Redesigning a minibinder against a Cytophagales peroxiredoxin family protein

The target is a peroxiredoxin family protein from Cytophagales: MLADKRKITIHRRGQANVDGQTIQLSELKGKYTLIEFWASWCGPCRAFNPELVELYNDQGFEILGVSLDSNKEKWEKAIEKDGLTWPNVSDLKGDNNEAAMIYGVRDIPDNFLIDENGIIIDRFIRGEKLQMRLKQLFNEKDGL

The starting minibinder: MKKKLKFTKYGNSIYPLPGYSIEEVIEVLLENGAEKIESYEMSPSNKSYFFEYEGEELMVGSAPDGAALYDVPDYILEELEVIE

In silico complex, binder last:
Amino acid sequence: MLADKRKITIHRRGQANVDGQTIQLSELKGKYTLIEFWASWCGPCRAFNPELVELYNDQGFEILGVSLDSNKEKWEKAIEKDGLTWPNVSDLKGDNNEAAMIYGVRDIPDNFLIDENGIIIDRFIRGEKLQMRLKQLFNEKDGL
Amino acid sequence: MKKKLKFTKYGNSIYPLPGYSIEEVIEVLLENGAEKIESYEMSPSNKSYFFEYEGEELMVGSAPDGAALYDVPDYILEELEVIE
């Protein structure tokens, strides 16, 4: 599996949210989706969450969180503590998370910004760069 | 006496500690009676350590500008905070 500008498979097997419901990437219908690989024990991931929450509430893009946790309680607590309201999934396999392996995620934080056709248009993008990129993308498609 | 940390809140439960290394924060926690219970090290720049302190679980870990405390209840912070 390669993370390139072409097409990433959007029909991968889903992983379960904290309630045990399977969520697949293809179920997210936004024009842009950020696939955010993180974990409750990942300090740098946690440190970026507050600004990601603000951006999510301010911009109309989708986020799918994919957690490399192996402890469900820590995962649930981190979602609650950081105020993460977007869909969040995990197979609870830690570093062996199957989505992380498929997408070639070797370290976290890592992420992929994809368009509505499943094309990777950015990788490892966050903070001000993510904010500006989203503004650019929505302005290019601004139909008012 | 107990060593104390100076920090400010970020987001809901994150307390950045700019200018502190993880090792310095761990030393403060241990001197205040915290007990290390678990650690994760994904890379040299992504390390985290879980502690039990006064019946609460908290995490110290890497952050963009050094170290941070995560998931610390407010009453625990008052015991760890340095005034000045």
């Amino acid at each position: 599996m390669l993370a390139d500008k072409r097409k990433i498979t959007i029909h991968r097997r889903g992983q379960a949210n904290v309630d045990g419901q399977t969520i697949q990437l293809s179920e997210l219908k936004g024009k842009y989706t950020l696939i955010e690989f993180w974990a409750s024990w990942c300090g740098p991931c946690r440190a970026f969450n507050p600004e990601l929450v603000e951006l999510y509430n301010d911009q109309g893009f989708e986020i799918l969180g994919v957690s490399l946790d192996s402890n469900k309680e820590k995962w649930e607590k981190a979602i609650e503590k950081d105020g993460l309201t977007w869909p969040n999934v995990s197979d609870l396999k830690g570093d062996n998370n199957e989505a992380a392996m498929i997408y070639g995620v070797r370290d976290i934080p890592d992420n992929f910004l994809i368009d509505e056709n499943g094309i990777i248009i950015d990788r490892f993008i966050r903070g001000e760069k993510l904010q500006m990129r989203l503004k650019q993308l929505f302005n290019e498609k601004d139909g008012l | 006496m107990k060593k104390k940390l100076k920090f400010t809140k970020y987001g809901n439960s994150i307390y950045p500690l700019p200018g502190y290394s993880i090792e310095e924060v761990i030393e403060v926690l241990l001197e205040n009676g915290a007990e290390k219970i678990e650690s994760y090290e994904m890379s040299p720049s992504n390390k985290s350590y879980f502690f039990e302190y006064e019946g609460e679980e908290l995490m110290v870990g890497s952050a963009p500008d050094g170290a941070a405390l995560y998931d610390v209840p407010d009453y625990i912070l008052e015991e760890l905070e340095v005034i000045e």

All structures and binding effects here are computed rather than measured, and the predictions may be mistaken.

Trial 1. With S13M/S43G/S48D/S62E, the binder is predicted to bind much more weakly than the starting design. No reliable pose emerges, so the new contacts are unknown. The four original serines all meet the target: S13 rests against K81, S62 against P44, S43 hydrogen-bonds to D107, and S48 to the backbone of W41. Larger or charged replacements may not fit these spots.

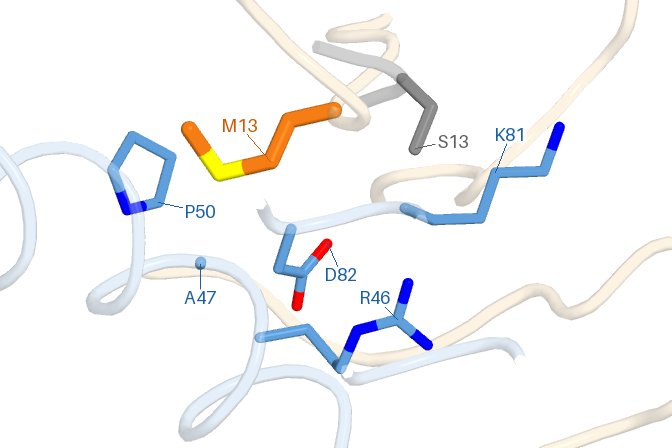
S13M, laid onto the earlier pose near target R46, K81 and D82, with the old side chain gray, the new one orange and target residues blue. Here and below, any dashes link polar atoms that lie close in one sampled model; the description keeps to bonds found in a majority of the models.

Trial 2. N12I/S48A/F50W/S62M makes the modelled interface deteriorate sharply. All four new side chains touch the same target residues as before, but I12 and A48 cannot form the hydrogen bonds that N12 and S48 make to the backbones of target K81 and W41. Binder N46 also leaves target P44. Nonpolar contact seems a poor substitute for those bonds, despite a new one from binder Y40 to target D95.

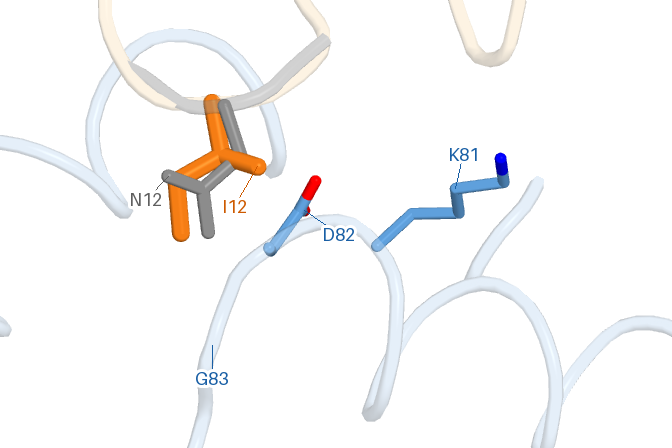
N12I beside target K81, D82 and G83.

Trial 3. V25A/G61A/P64G is expected to give a stronger binder, and becomes the working design. Helix position 25 has no steady target contact, A61 grazes target G43, and G64 gives up the proline's contact with target A47 and F48. Binder Y10 now lies against A47 and hydrogen-bonds to its backbone, while binder S43 and S62 lose their contacts. A more flexible loop may let Y10 settle, though no single swap can be credited.

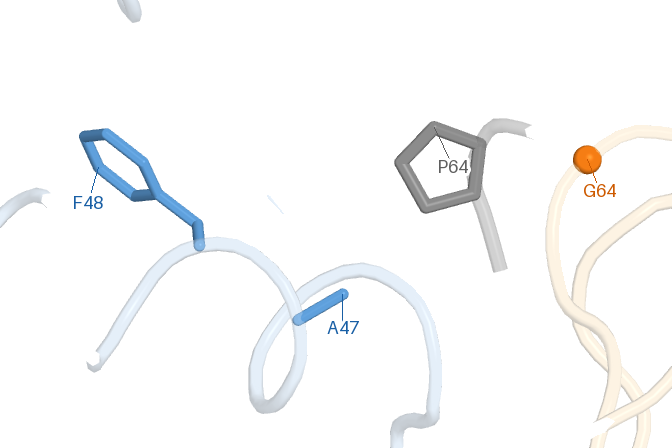
P64G next to target A47 and F48.

Trial 4. The variant A25V/P73D is predicted to bind far more weakly than the working design. V25 stays off the interface, while the backbone of D73 and the side chain of binder D74 engage target K81. However, binder Y10 loses its hold on target A47, and binder D71 its salt bridge to target R46. Removing the proline may rearrange the loop at the expense of more useful contacts.

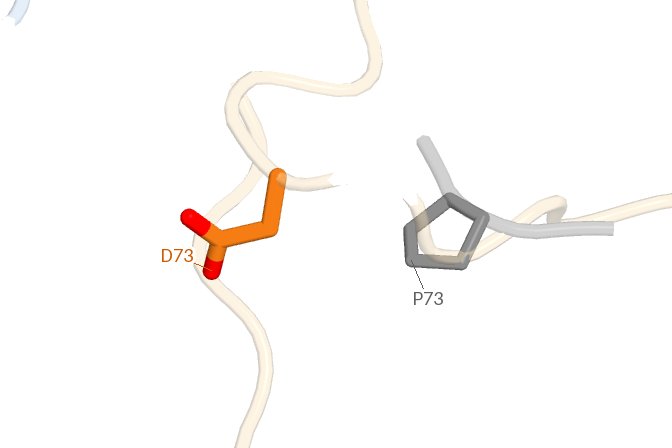
P73D, with the old binder laid onto the new pose and no target residue close enough to draw.

Trial 5. Under Y10I/Y40H/M59L, the modelled interface deteriorates greatly. H40 and L59 still lie against target W41, but I10 reproduces neither the tyrosine's contact with target A47 and P50 nor its hydrogen bond. Binder N46 also slips off target P44. The lost tyrosine is a plausible cause, since isoleucine is shorter and has no hydroxyl.

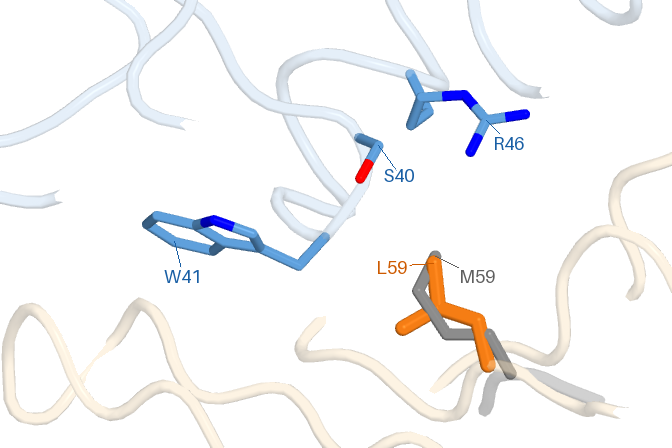
M59L with target S40, W41 and R46.

Trial 6. S13G/I14Y/N46S is expected to yield a much weaker binder. G13 gives up target K81 and D82, and S46 reaches neither target P44 nor the backbone of I108, the asparagine's hydrogen-bond partner. Y14 moves from target R46 and P50 to A47, while binder Y10 loses both A47 and P50, perhaps crowded out by the new ring.

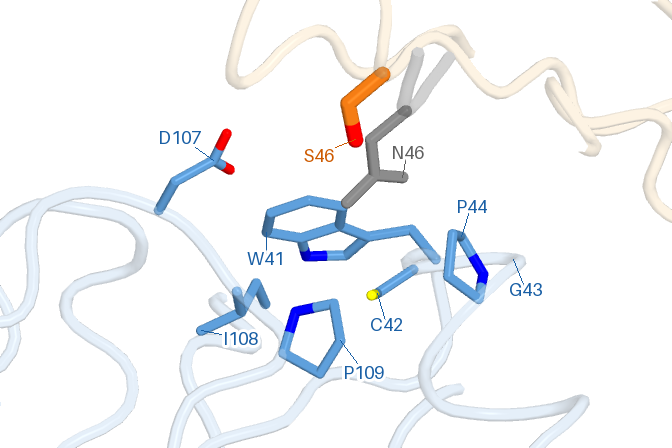
N46S near target W41, P44 and I108.

Trial 7. With Y10I/Y40I/F50E, binding is predicted to be far weaker. I10 only brushes target P50, and I40 stays on target W41. E50 forms a salt bridge with target K74 but abandons the phenylalanine's contact with W41. An exposed charge pair probably cannot repay the loss of aromatic packing at two sites.

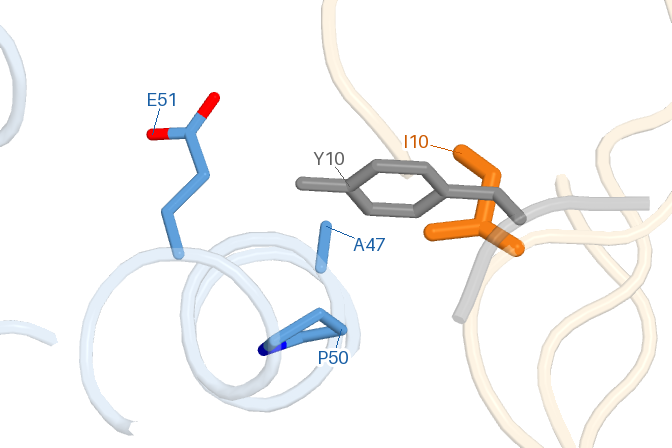
Y10I facing target A47, P50 and E51.

Trial 8. L5I/Y70F is predicted to bind more tightly, and is carried forward as the working design. Position 5 has no steady target contact either way. F70 keeps the ring against target G43 and R46 but drops the hydrogen bond to the G43 backbone, and binder Y10 loses its bond to target A47. The contacts do not explain the gain, though they suggest that the hydroxyl at 70 is dispensable.

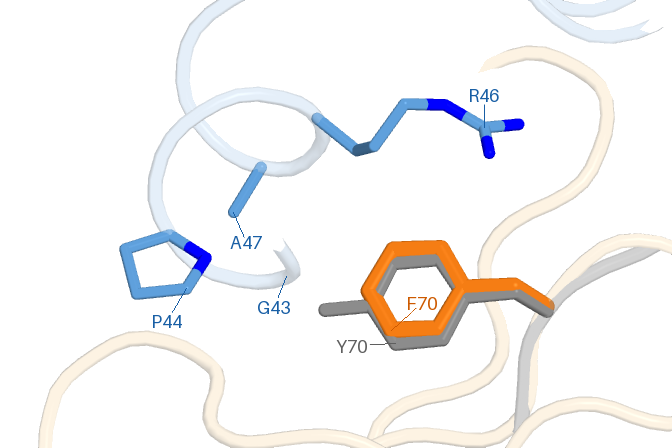
Y70F alongside target G43, P44, R46 and A47.

Trial 9. After N12Y/M42Y/S43K/M59D, the modelled interface deteriorates severely, and the binder can no longer be placed reliably. The swaps remove hydrogen-bond partners for target K81 and D107, along with two methionines that cover target W41. A rigid ring at 42 and a charge at 59 may both suit that tryptophan poorly.

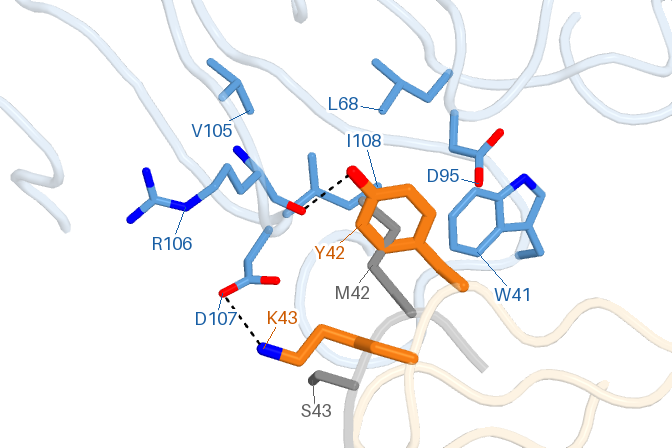
M42Y/S43K around target W41, D95, D107 and I108.

Trial 10. I14V/E38N/M42L/F50T is expected to be a far weaker binder. L42 preserves the methionine's contacts with target W41, D107 and I108, but the other three side chains get smaller. V14 only skims target P50 and its neighbors, N38 loses a faint contact with target K74, and T50 reaches neither W41 nor K74. Binder S48 also stops resting against W41, so thinner packing is a likely cause.

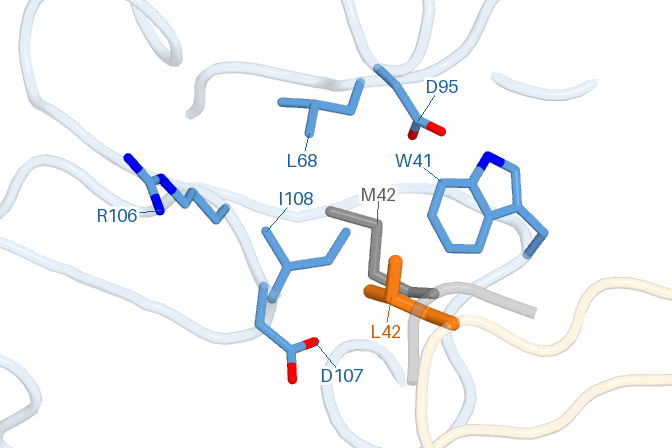
M42L among target W41, L68, D107 and I108.

Trial 11. The swaps I14R/E38M/Y40M are predicted to make the design bind much more weakly. R14 leaves target P50 for A47, where it hydrogen-bonds to the backbone, while M38 and M40 roughly keep the old contacts. Elsewhere, binder N12 loses its bond to target K81, S48 its packing against target W41, and F50 its contact with target K74. A long, charged side chain at 14 may unsettle the fit.

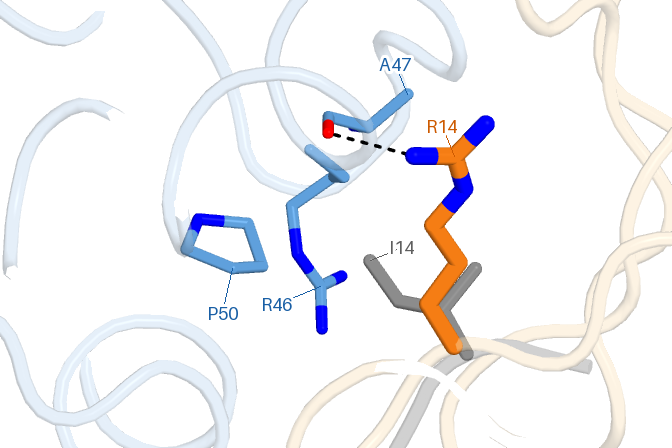
I14R by target R46, A47 and P50.

Trial 12. With S13Y/E38Q/N46V, the modelled interface deteriorates markedly. Y13 still meets target K81, and Q38 remains at the fringe of target K74. The clearest change is V46, which touches target W41 and C42 instead of P44 and cannot hydrogen-bond to the I108 backbone. As in trial 6, this suggests that the asparagine's reach and amide group both matter.

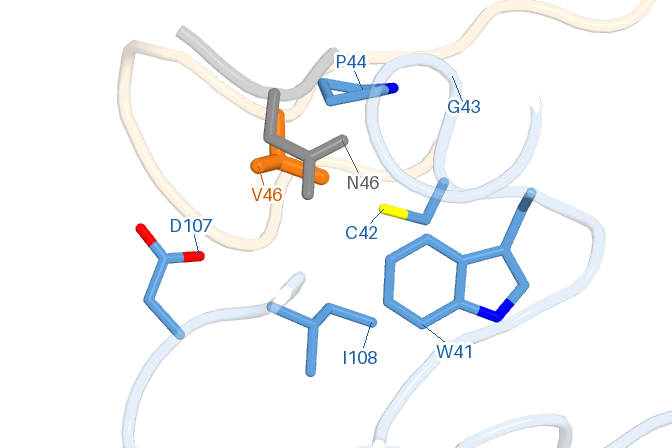
N46V with target W41, C42, P44 and I108.

Trial 13. N12I/Y40F/A63I is predicted to bind more weakly. F40 keeps a ring on target W41, and I63 adds contact with target G43 and P44. I12, however, trades the hydrogen bond to the backbone of target K81 for a glancing touch. That bond may be worth more than the added nonpolar contact.

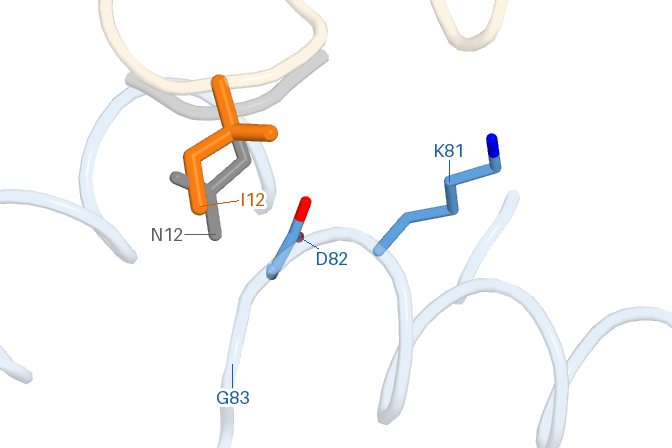
N12I close to target K81, D82 and G83.

Trial 14. A much weaker binder is expected from S13D/E57D/F70Y. Y70 restores its hydrogen bond to target G43, and D13 gains a salt bridge to target R46, but also sits near the like charge of target D82. The shorter D57 loses the salt bridge to target K74, making a backbone hydrogen bond with target K77 instead. Repulsion and the broken bridge plausibly outweigh the gains.

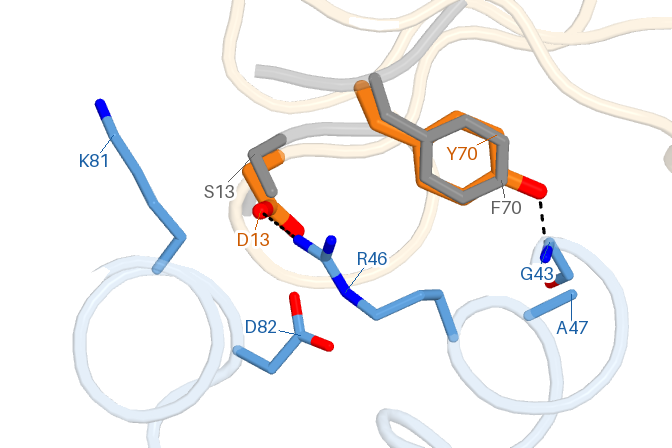
F70Y/S13D near target G43, R46, K81 and D82.

Trial 15. E38G/E57Y/A63D/D71K causes the modelled interface to deteriorate steeply. The binder adopts a different pose, with D63 against target K129. G38 and Y57 have no steady target contact, and K71 merely grazes target A47. Both salt bridges, binder E57 to target K74 and binder D71 to target R46, are gone, suggesting that these acids help orient the binder.

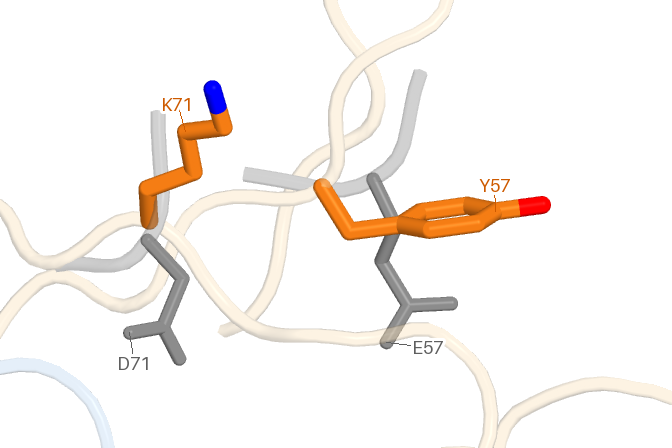
D71K/E57Y, with the old binder laid onto the new pose and no target residue near enough to draw.

Trial 16. Y40L/M42R/N46R/M59F is predicted to bind far more weakly. The arginines at binder positions 42 and 46 form salt bridges with target D95 and D107, respectively, but both positions lose contact with target I108. L40 and F59 stay on target W41, while binder S13, S48 and F50 each shed a contact. Matching the target's charges apparently does not compensate for a poorer fit.

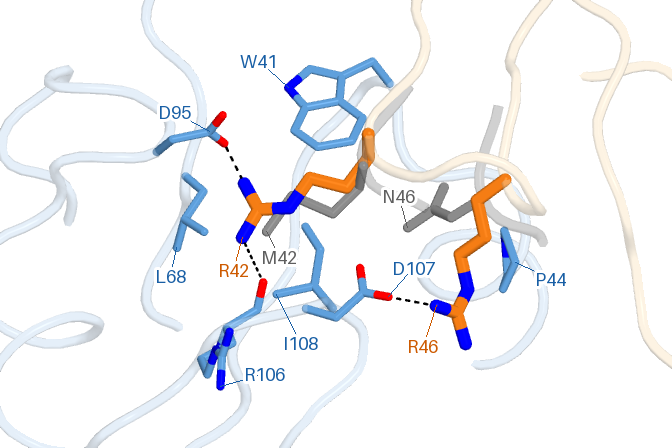
M42R/N46R facing target W41, D95, D107 and I108.

Trial 17. With Y10A/S43T/E57L, the design is expected to be a much weaker binder. A10 is too short to reach target P50, T43 no longer hydrogen-bonds to target D107, and L57 touches target K74 without pairing with its charge. Binder N12 also loses its bond to target K81. Any of these losses could contribute.

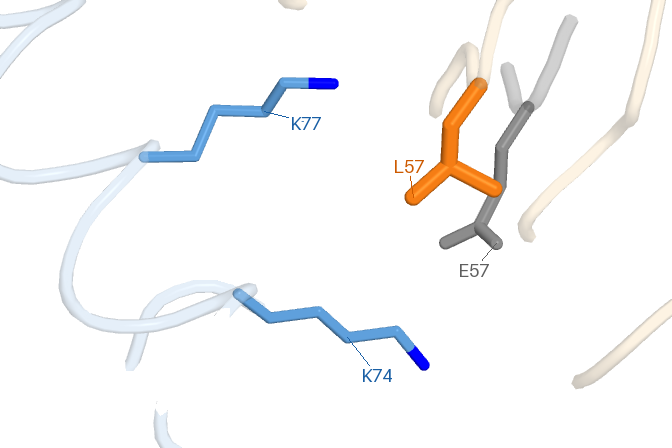
E57L beside target K74 and K77.

Trial 18. The modelled interface deteriorates heavily with S43M/F70A. M43 spreads over target D95, R106 and D107 but forfeits the serine's hydrogen bond, and A70 loses the ring's contact with target G43 and R46. Neighbors shift too: binder I14 moves from target P50 to R46, and N12 releases target K81. The ring at 70 may support that side of the interface.

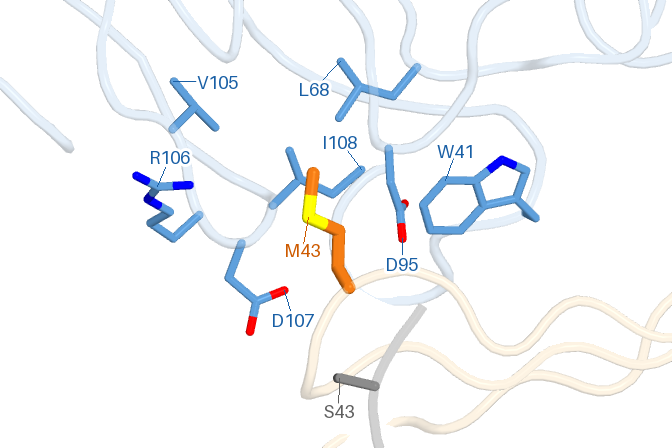
S43M, with the old binder laid onto the new pose, near target D95, R106 and D107.

Trial 19. K2S/I22L/Y40H/S62D is predicted to bind more tightly, and becomes the working design. Positions 2 and 22 make no steady target contact. H40 stays against target W41 and adds a hydrogen bond to target D95, while D62 only brushes target G43 and P44, and binder N46 leaves P44. The new bond may help, but Y40H also appears in trial 5, without that bond and alongside the loss of Y10, so its own effect is uncertain.

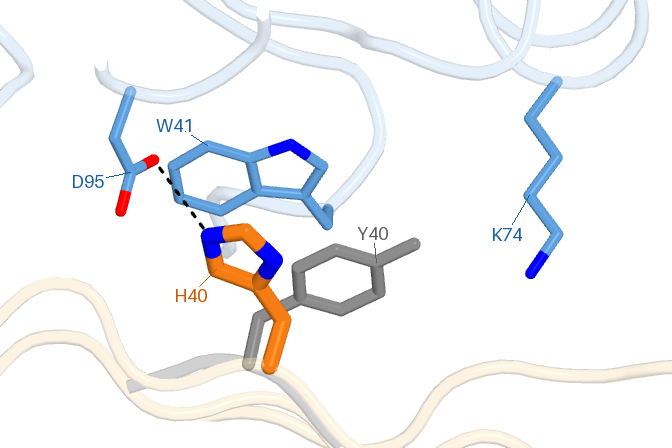
Y40H with target W41, K74 and D95.

The best design overall combines the swaps of trials 3, 8 and 19. It is predicted to bind much more tightly than the start, with a confidently modelled interface: MSKKIKFTKYGNSIYPLPGYSLEEAIEVLLENGAEKIESHEMSPSNKSYFFEYEGEELMVADAGDGAALFDVPDYILEELEVIE

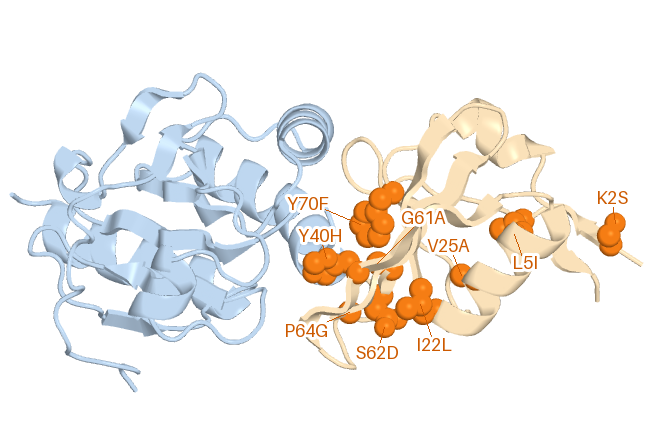
The final complex, with the target pale blue, the binder pale orange and side chains that differ from the start as orange spheres.

The predictions favor a binder that surrounds target W41 with ring-bearing and flexible nonpolar side chains: H40, M42, F50 and M59, with H40 also bonding to target D95. On the neighboring target helix, they favor binder Y10 against A47 and P50, I14 against P50, and an aromatic ring at binder position 70 against target G43 and R46.

Around this packing, they favor compact polar residues: binder N12, N46 and S48 hydrogen-bond to the backbones of target K81, I108 and W41, respectively, and binder S43 to target D107. Two acids complete the interface, binder E57 pairing with target K74 and binder D71 with target R46.

Because swaps were made in groups, these preferences remain inferences. The predictions argue against shrinking the rings at binder positions 10, 50 and 70 to nonaromatic side chains, replacing the hydrogen-bonding residues with nonpolar ones, enlarging positions 13 or 14, and adding salt bridges at the expense of existing contacts. They favor keeping those anchors while varying the binder's periphery and the residues behind the interface.